# Nanobody substitutions against a PWWP domain-containing protein

The target was a PWWP domain-containing protein from Pancrustacea.

Target sequence: MTEGYKLGDLVWAKMKGFSPWPGRVSIPTPELKHPKKGMSVQCIYFFGTNNYAWIEEHNIKPYQEHKEQLIKSSKSAAFKEACNQIEDYIVHPEVR

Starting nanobody, numbered sequentially like the target: QVQLQESGGGLVQAGGSLRLSCAASGSGIKLDSMGWYRQAPGKQRELVAVIFGSLTNYADSVKGRFTISRDNAKNTVYLQMDSLRPEDTAVYYCNAESFILRPKEYWGQGTQVTVSS

All structures, and all verdicts on binding, were computed rather than measured.

## Arg102Gly and Lys104Glu

This pair of CDR3 substitutions was expected to hurt binding. Both original side chains formed salt bridges with the target's Glu56, and neither replacement could. The binder's Pro103 and Leu101 gained packing on target Glu56 and Lys36 respectively, apparently too little to compensate. The starting design remained the baseline.

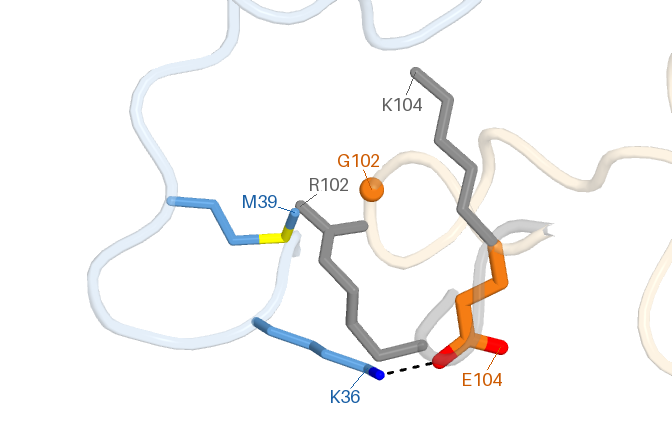
Arg102Gly and Lys104Glu with target Lys36 and Met39, showing old side chains in gray, new ones in orange and target residues in blue. Dashes in these pictures mark polar contacts in a single prediction; a bond that most other predictions lack is treated as absent in the text.

## Ser54Gly and Lys104Glu

Ser54Gly in CDR2, combined with Lys104Glu, was expected to hurt badly. The serine had only grazed target Thr49 and Asn51, while the lysine had paired with target Glu56. No reliable pose emerged; charge repulsion and a looser CDR2 were both plausible causes.

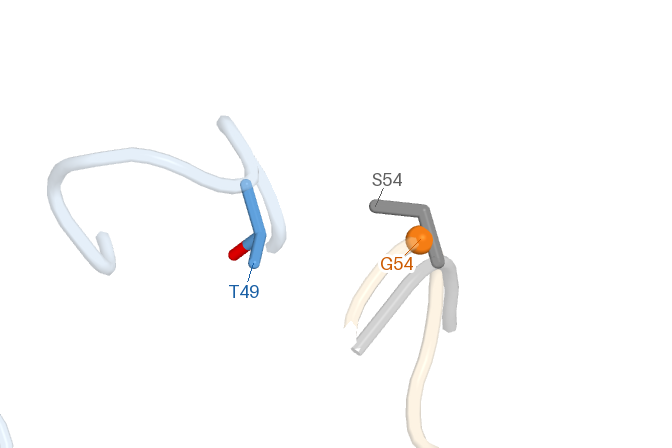
Ser54Gly with target Thr49.

## Ile29Trp, Ile51Val and Ile100Met

These substitutions, one in each CDR, were expected to hurt. The binder's Ile29 and Ile51 had been marginal contacts, but Ile100 had rested against target Lys33, Pro35, Met39 and Trp54. Flexible methionine may have fitted there less well, although the pose was too uncertain to tell.

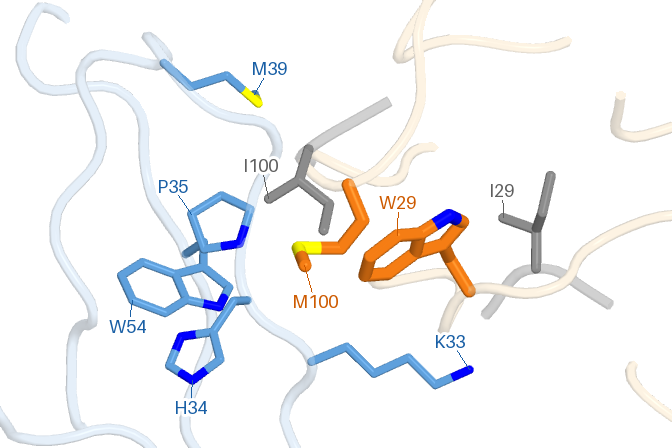
Ile100Met and Ile29Trp with target Lys33, Pro35, Met39 and Trp54.

## Gly53Asn and Glu105Asp

Together, Gly53Asn and Glu105Asp were expected to make little difference. The new CDR2 asparagine packed on target Asn51, and the shorter CDR3 acid kept the salt bridge to target Lys16. However, both acids at 97 and 105 stopped packing on that lysine, and the binder's Leu55 lost target Thr49. The baseline stood.

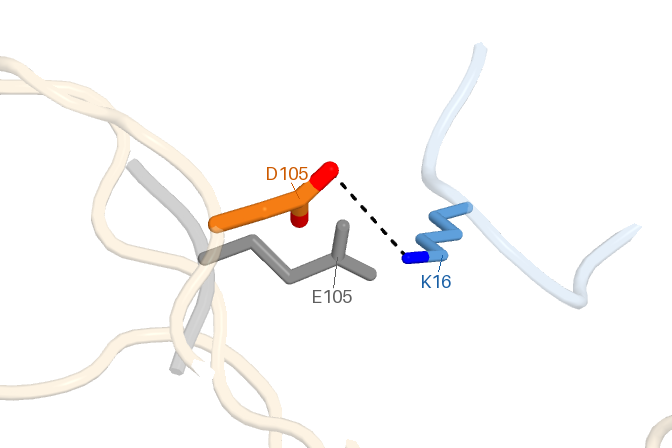
Glu105Asp with target Lys16.

## Val50His and Thr56Ser

This CDR2 variant was expected to hurt severely. Val50 had lain against target Gly17 and Phe18, which Thr56 scarcely reached. The variant could not be placed with confidence, perhaps because a larger, polar histidine suited that close nonpolar contact poorly.

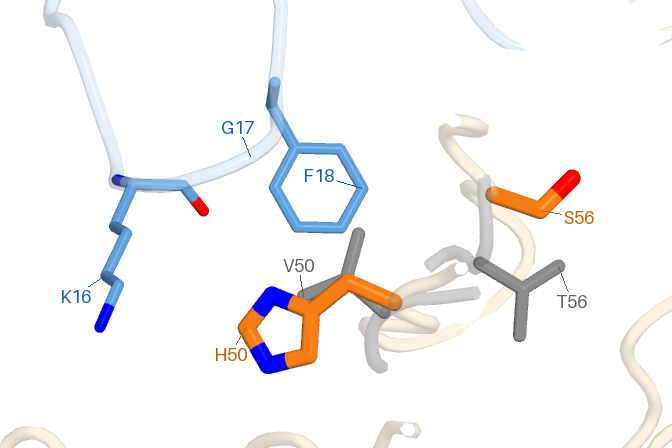
Val50His and Thr56Ser with target Lys16, Gly17 and Phe18.

## Lys30Glu, Asn57Tyr and Asn95Trp

Making these three substitutions was expected to hurt greatly. Asn57 in CDR2 had hydrogen-bonded to the backbone of target Gly17 while packing on Phe18, a geometry tyrosine would struggle to copy. The other two residues had only brushed the target. Without a dependable pose, their effects could not be separated.

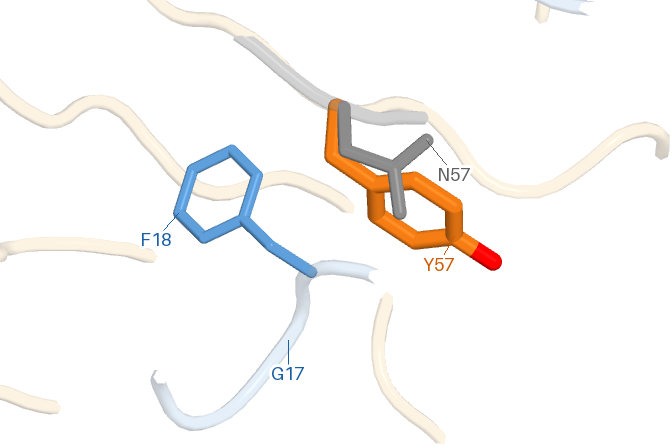
Asn57Tyr with target Gly17 and Phe18.

## Ser54Gly and Ile100Tyr

Pairing Ser54Gly with Ile100Tyr was also expected to hurt badly, and gave no trustworthy pose. An aromatic ring might have crowded the isoleucine's site beside target Pro35 and Trp54. Yet Ser54Gly had already appeared in one poor variant, so tyrosine could not take the blame alone.

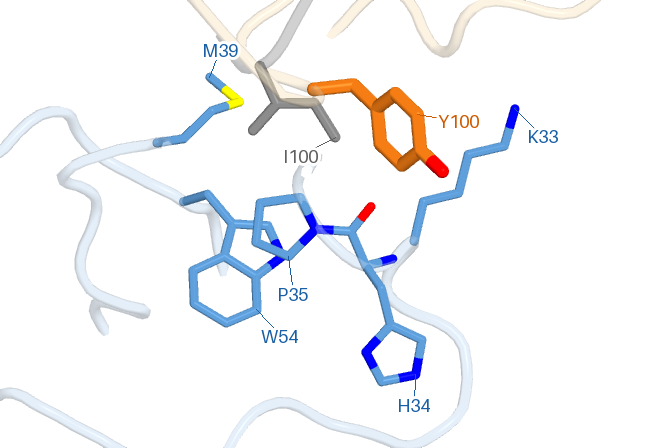
Ile100Tyr with target Lys33, Pro35, Met39 and Trp54.

## Gly28His, Val50Trp and Glu97Asp

This combination was expected to hurt substantially. Gly28 in CDR1 had made a backbone hydrogen bond to target Lys33, and Glu97 in CDR3 had packed on target Lys16. The pose became uncertain. As with histidine, tryptophan at 50 may have been too bulky against target Gly17 and Phe18.

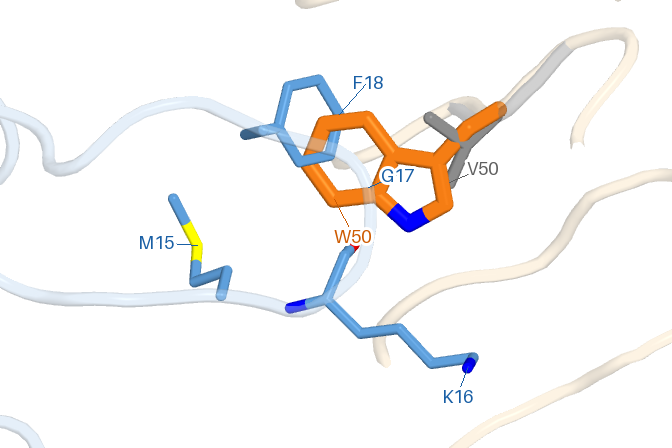
Val50Trp with target Met15, Lys16, Gly17 and Phe18.

## Gly28Phe and Phe52Tyr

Gly28Phe with Phe52Tyr was expected to hurt a great deal. Phe52 in CDR2 had nestled among target Met15, Phe18, Phe46, Asn51 and Ala53, a mostly nonpolar patch where a hydroxyl could be costly to bury. Replacing the glycine might also have strained CDR1. No convincing pose settled the matter.

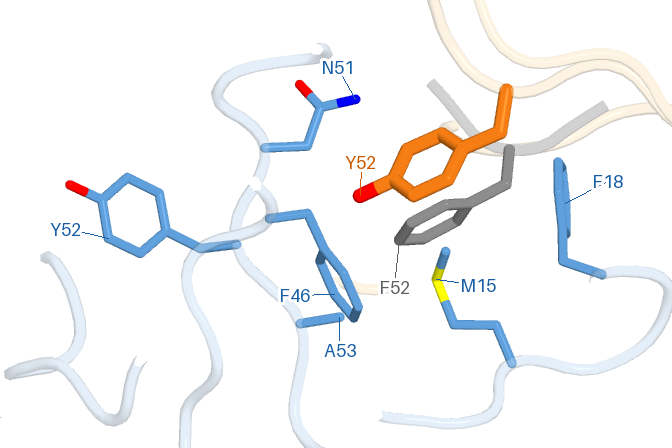
Phe52Tyr on the binder with target Met15, Phe18, Phe46, Asn51 and Ala53.

## Ile100Val and Leu101Glu

These neighboring CDR3 substitutions were expected to help. Leu101 had made no stable contact, whereas glutamate packed on target Lys33 and formed a salt bridge with it. The smaller valine kept target Pro35 and Trp54, gave up packing on Lys33 and Met39, and gained a hydrogen bond between its backbone and that of Lys36. The new polar contacts probably outweighed the lost packing, and this variant became the baseline.

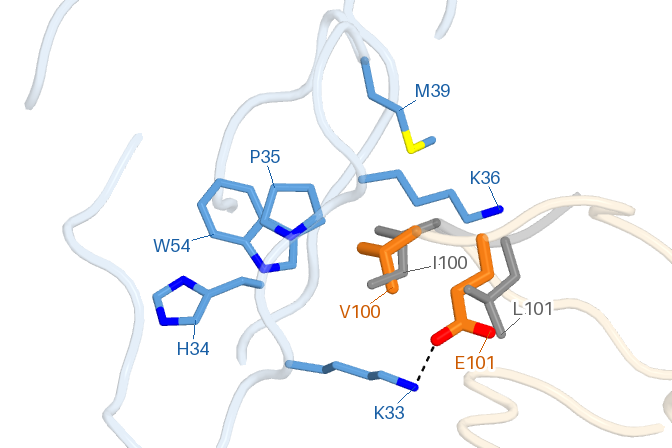
Ile100Val and Leu101Glu with target Lys33, Pro35, Lys36, Met39 and Trp54.

## Ser54Gly, Phe99Tyr and Lys104Glu

Against the new baseline, this variant was expected to hurt severely. Phe99 in CDR3 had packed on target Met15, Ala53, Trp54 and Ile55, and Lys104 had still paired with target Glu56. The unreliable pose revealed little about tyrosine, since both accompanying substitutions had already featured in poor variants.

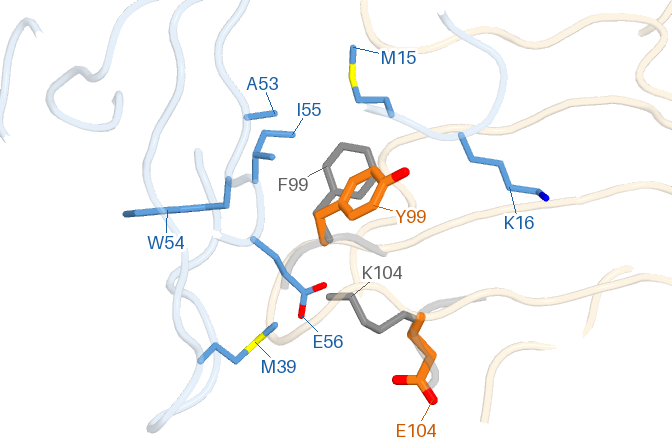
Phe99Tyr and Lys104Glu with target Met15, Ala53, Trp54, Ile55 and Glu56.

## Ile51Leu, Leu55Pro and Asn57Tyr

These CDR2 substitutions were expected to hurt greatly, and no clear pose was found. Leu55 had covered target Phe18, Trp21 and Thr49. Proline would shorten that reach and constrain the backbone, while tyrosine again removed the amide that bonded to target Gly17.

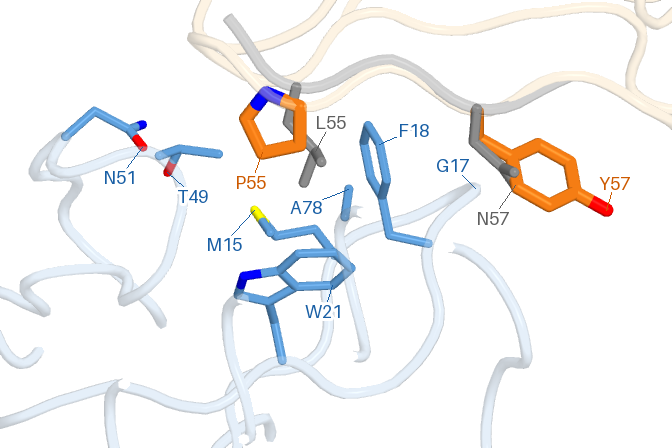
Leu55Pro and Asn57Tyr with target Gly17, Phe18, Trp21 and Thr49.

## Ile51Val, Phe52Val and Asn57Phe

This trio was likewise expected to hurt badly. All three original CDR2 residues had touched target Phe18, though Ile51 only faintly. The pose was unresolved, but valine at 52 may have underfilled the patch by target Met15, and a phenylalanine side chain could not hydrogen-bond to Gly17.

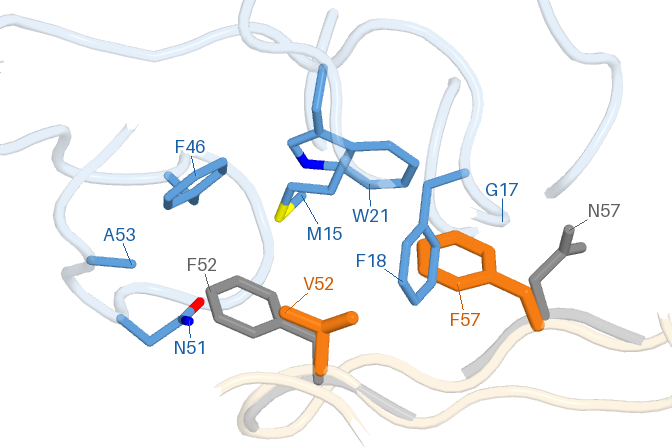
Phe52Val and Asn57Phe with target Met15, Gly17, Phe18 and Phe46.

## Asn57Ile, Glu97Asp and Arg102Trp

Combining these substitutions was expected to hurt substantially, and left no credible pose. In this baseline, Arg102 merely grazed target Lys36, so it had little to lose. Removing Asn57's hydrogen bond seemed a likelier cause, although shortening Glu97 beside target Lys16 could have contributed.

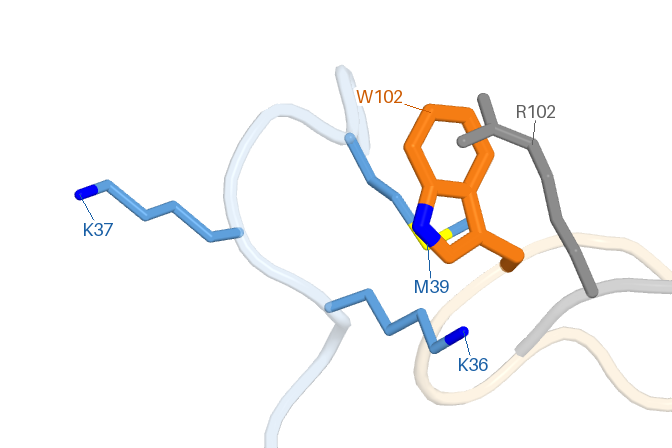
Arg102Trp with target Lys36, Lys37 and Met39.

## Glu97Val, Phe99Tyr and Arg102Gly

This set of CDR3 substitutions was expected to help greatly, and it became the baseline. Valine preserved the packing on target Lys16, suggesting that position 97 needed no charge. Tyr99 still packed on target Met15, Ala53 and Ile55, and added a hydrogen bond to the Lys16 backbone and a main-chain pairing with Trp54. Gly102 lightly touched target Met39, Val41 and Trp54.

Other binder residues shifted too. Val100 traded packing on target Pro35 for a backbone bond with Lys33, Asn95 and Pro103 gained packing, and Phe52 lost target Phe46 and Ala53. Better backbone anchoring of CDR3 was a plausible explanation, but no single substitution was isolated.

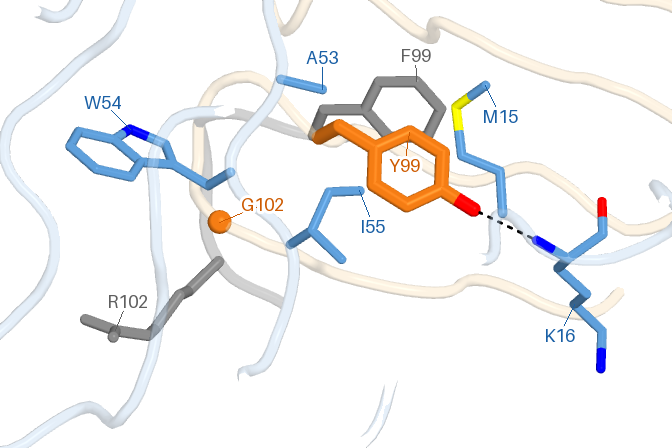
Phe99Tyr and Arg102Gly with target Met15, Lys16, Ala53, Trp54 and Ile55.

## Phe52Tyr, Leu55Lys and Gly102Glu

These substitutions were expected to hurt severely. Phe52 and Leu55 had covered target Met15, Phe18 and Trp21 between them, so a hydroxyl and a charge there probably disfavored burial. Glutamate also added charge near target Met39 and Val41. No dependable pose distinguished these possibilities.

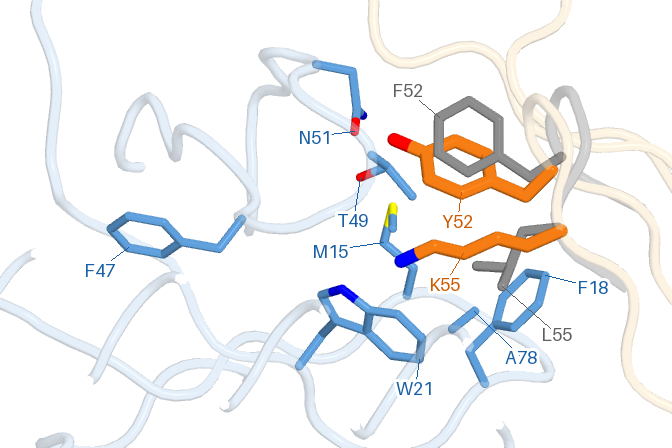
Phe52Tyr and Leu55Lys with target Met15, Phe18 and Trp21.

## Phe52Leu, Val100Leu and Gly102Trp

This variant was expected to help, and was carried forward. Leu52 retained target Met15 and Phe18 but lost Asn51. Leu100 kept the backbone bond with target Lys33, added packing on Leu32 and Lys33, and gained a backbone hydrogen bond to Trp54. Trp102 packed on target Met39, and the binder's Pro103 on target Trp54. This broader nonpolar contact apparently outweighed the loss of Glu101's salt bridge.

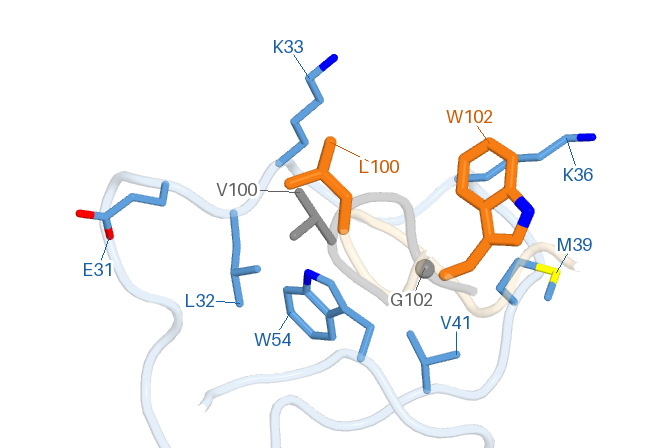
Val100Leu and Gly102Trp with target Leu32, Lys33, Met39 and Trp54.

## The resulting design

That last variant was the best overall, with a confidently modelled interface and far better predicted binding than the start. It carried Phe52Leu, Glu97Val, Phe99Tyr, Ile100Leu, Leu101Glu and Arg102Trp.

Final sequence: QVQLQESGGGLVQAGGSLRLSCAASGSGIKLDSMGWYRQAPGKQRELVAVILGSLTNYADSVKGRFTISRDNAKNTVYLQMDSLRPEDTAVYYCNAVSYLEWPKEYWGQGTQVTVSS

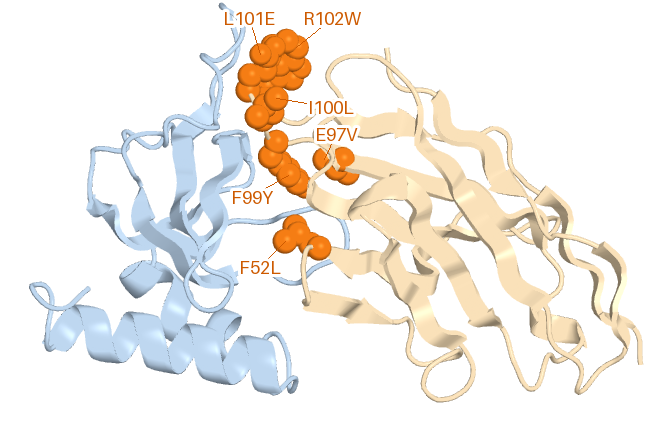
The final complex, with the target pale blue, the binder pale orange and side chains differing from the start as orange spheres.

## What this target wants

The predictions favored nonpolar cover around target Met15, Gly17, Phe18 and Trp21: compact Val50, leucine or phenylalanine at 52, and Leu55, with Asn57 bonding to the Gly17 backbone. Target Lys16 was best surrounded by the binder's Tyr37, Asn95, Val97 and Trp107, with an acid at 105 for its charge.

In CDR3, they favored Tyr99 and an aliphatic residue at 100, best leucine, hydrogen-bonding to target Lys16, Lys33 and Trp54, largely through backbone atoms. Glu101 lay against target Lys33, Trp102 against Met39, and Pro103 against Trp54 and Glu56.

Predicted binding fell in every variant with a bulky residue at 50, tyrosine or valine at 52, glycine at 54, aspartate at 97, glutamate at 104, or a replacement for Gly28, Leu55 or Asn57. These are best avoided, provisionally, since none was tested alone: Phe99Tyr and tryptophan at 102 each appeared in a poor variant too, yet both belonged to the best design.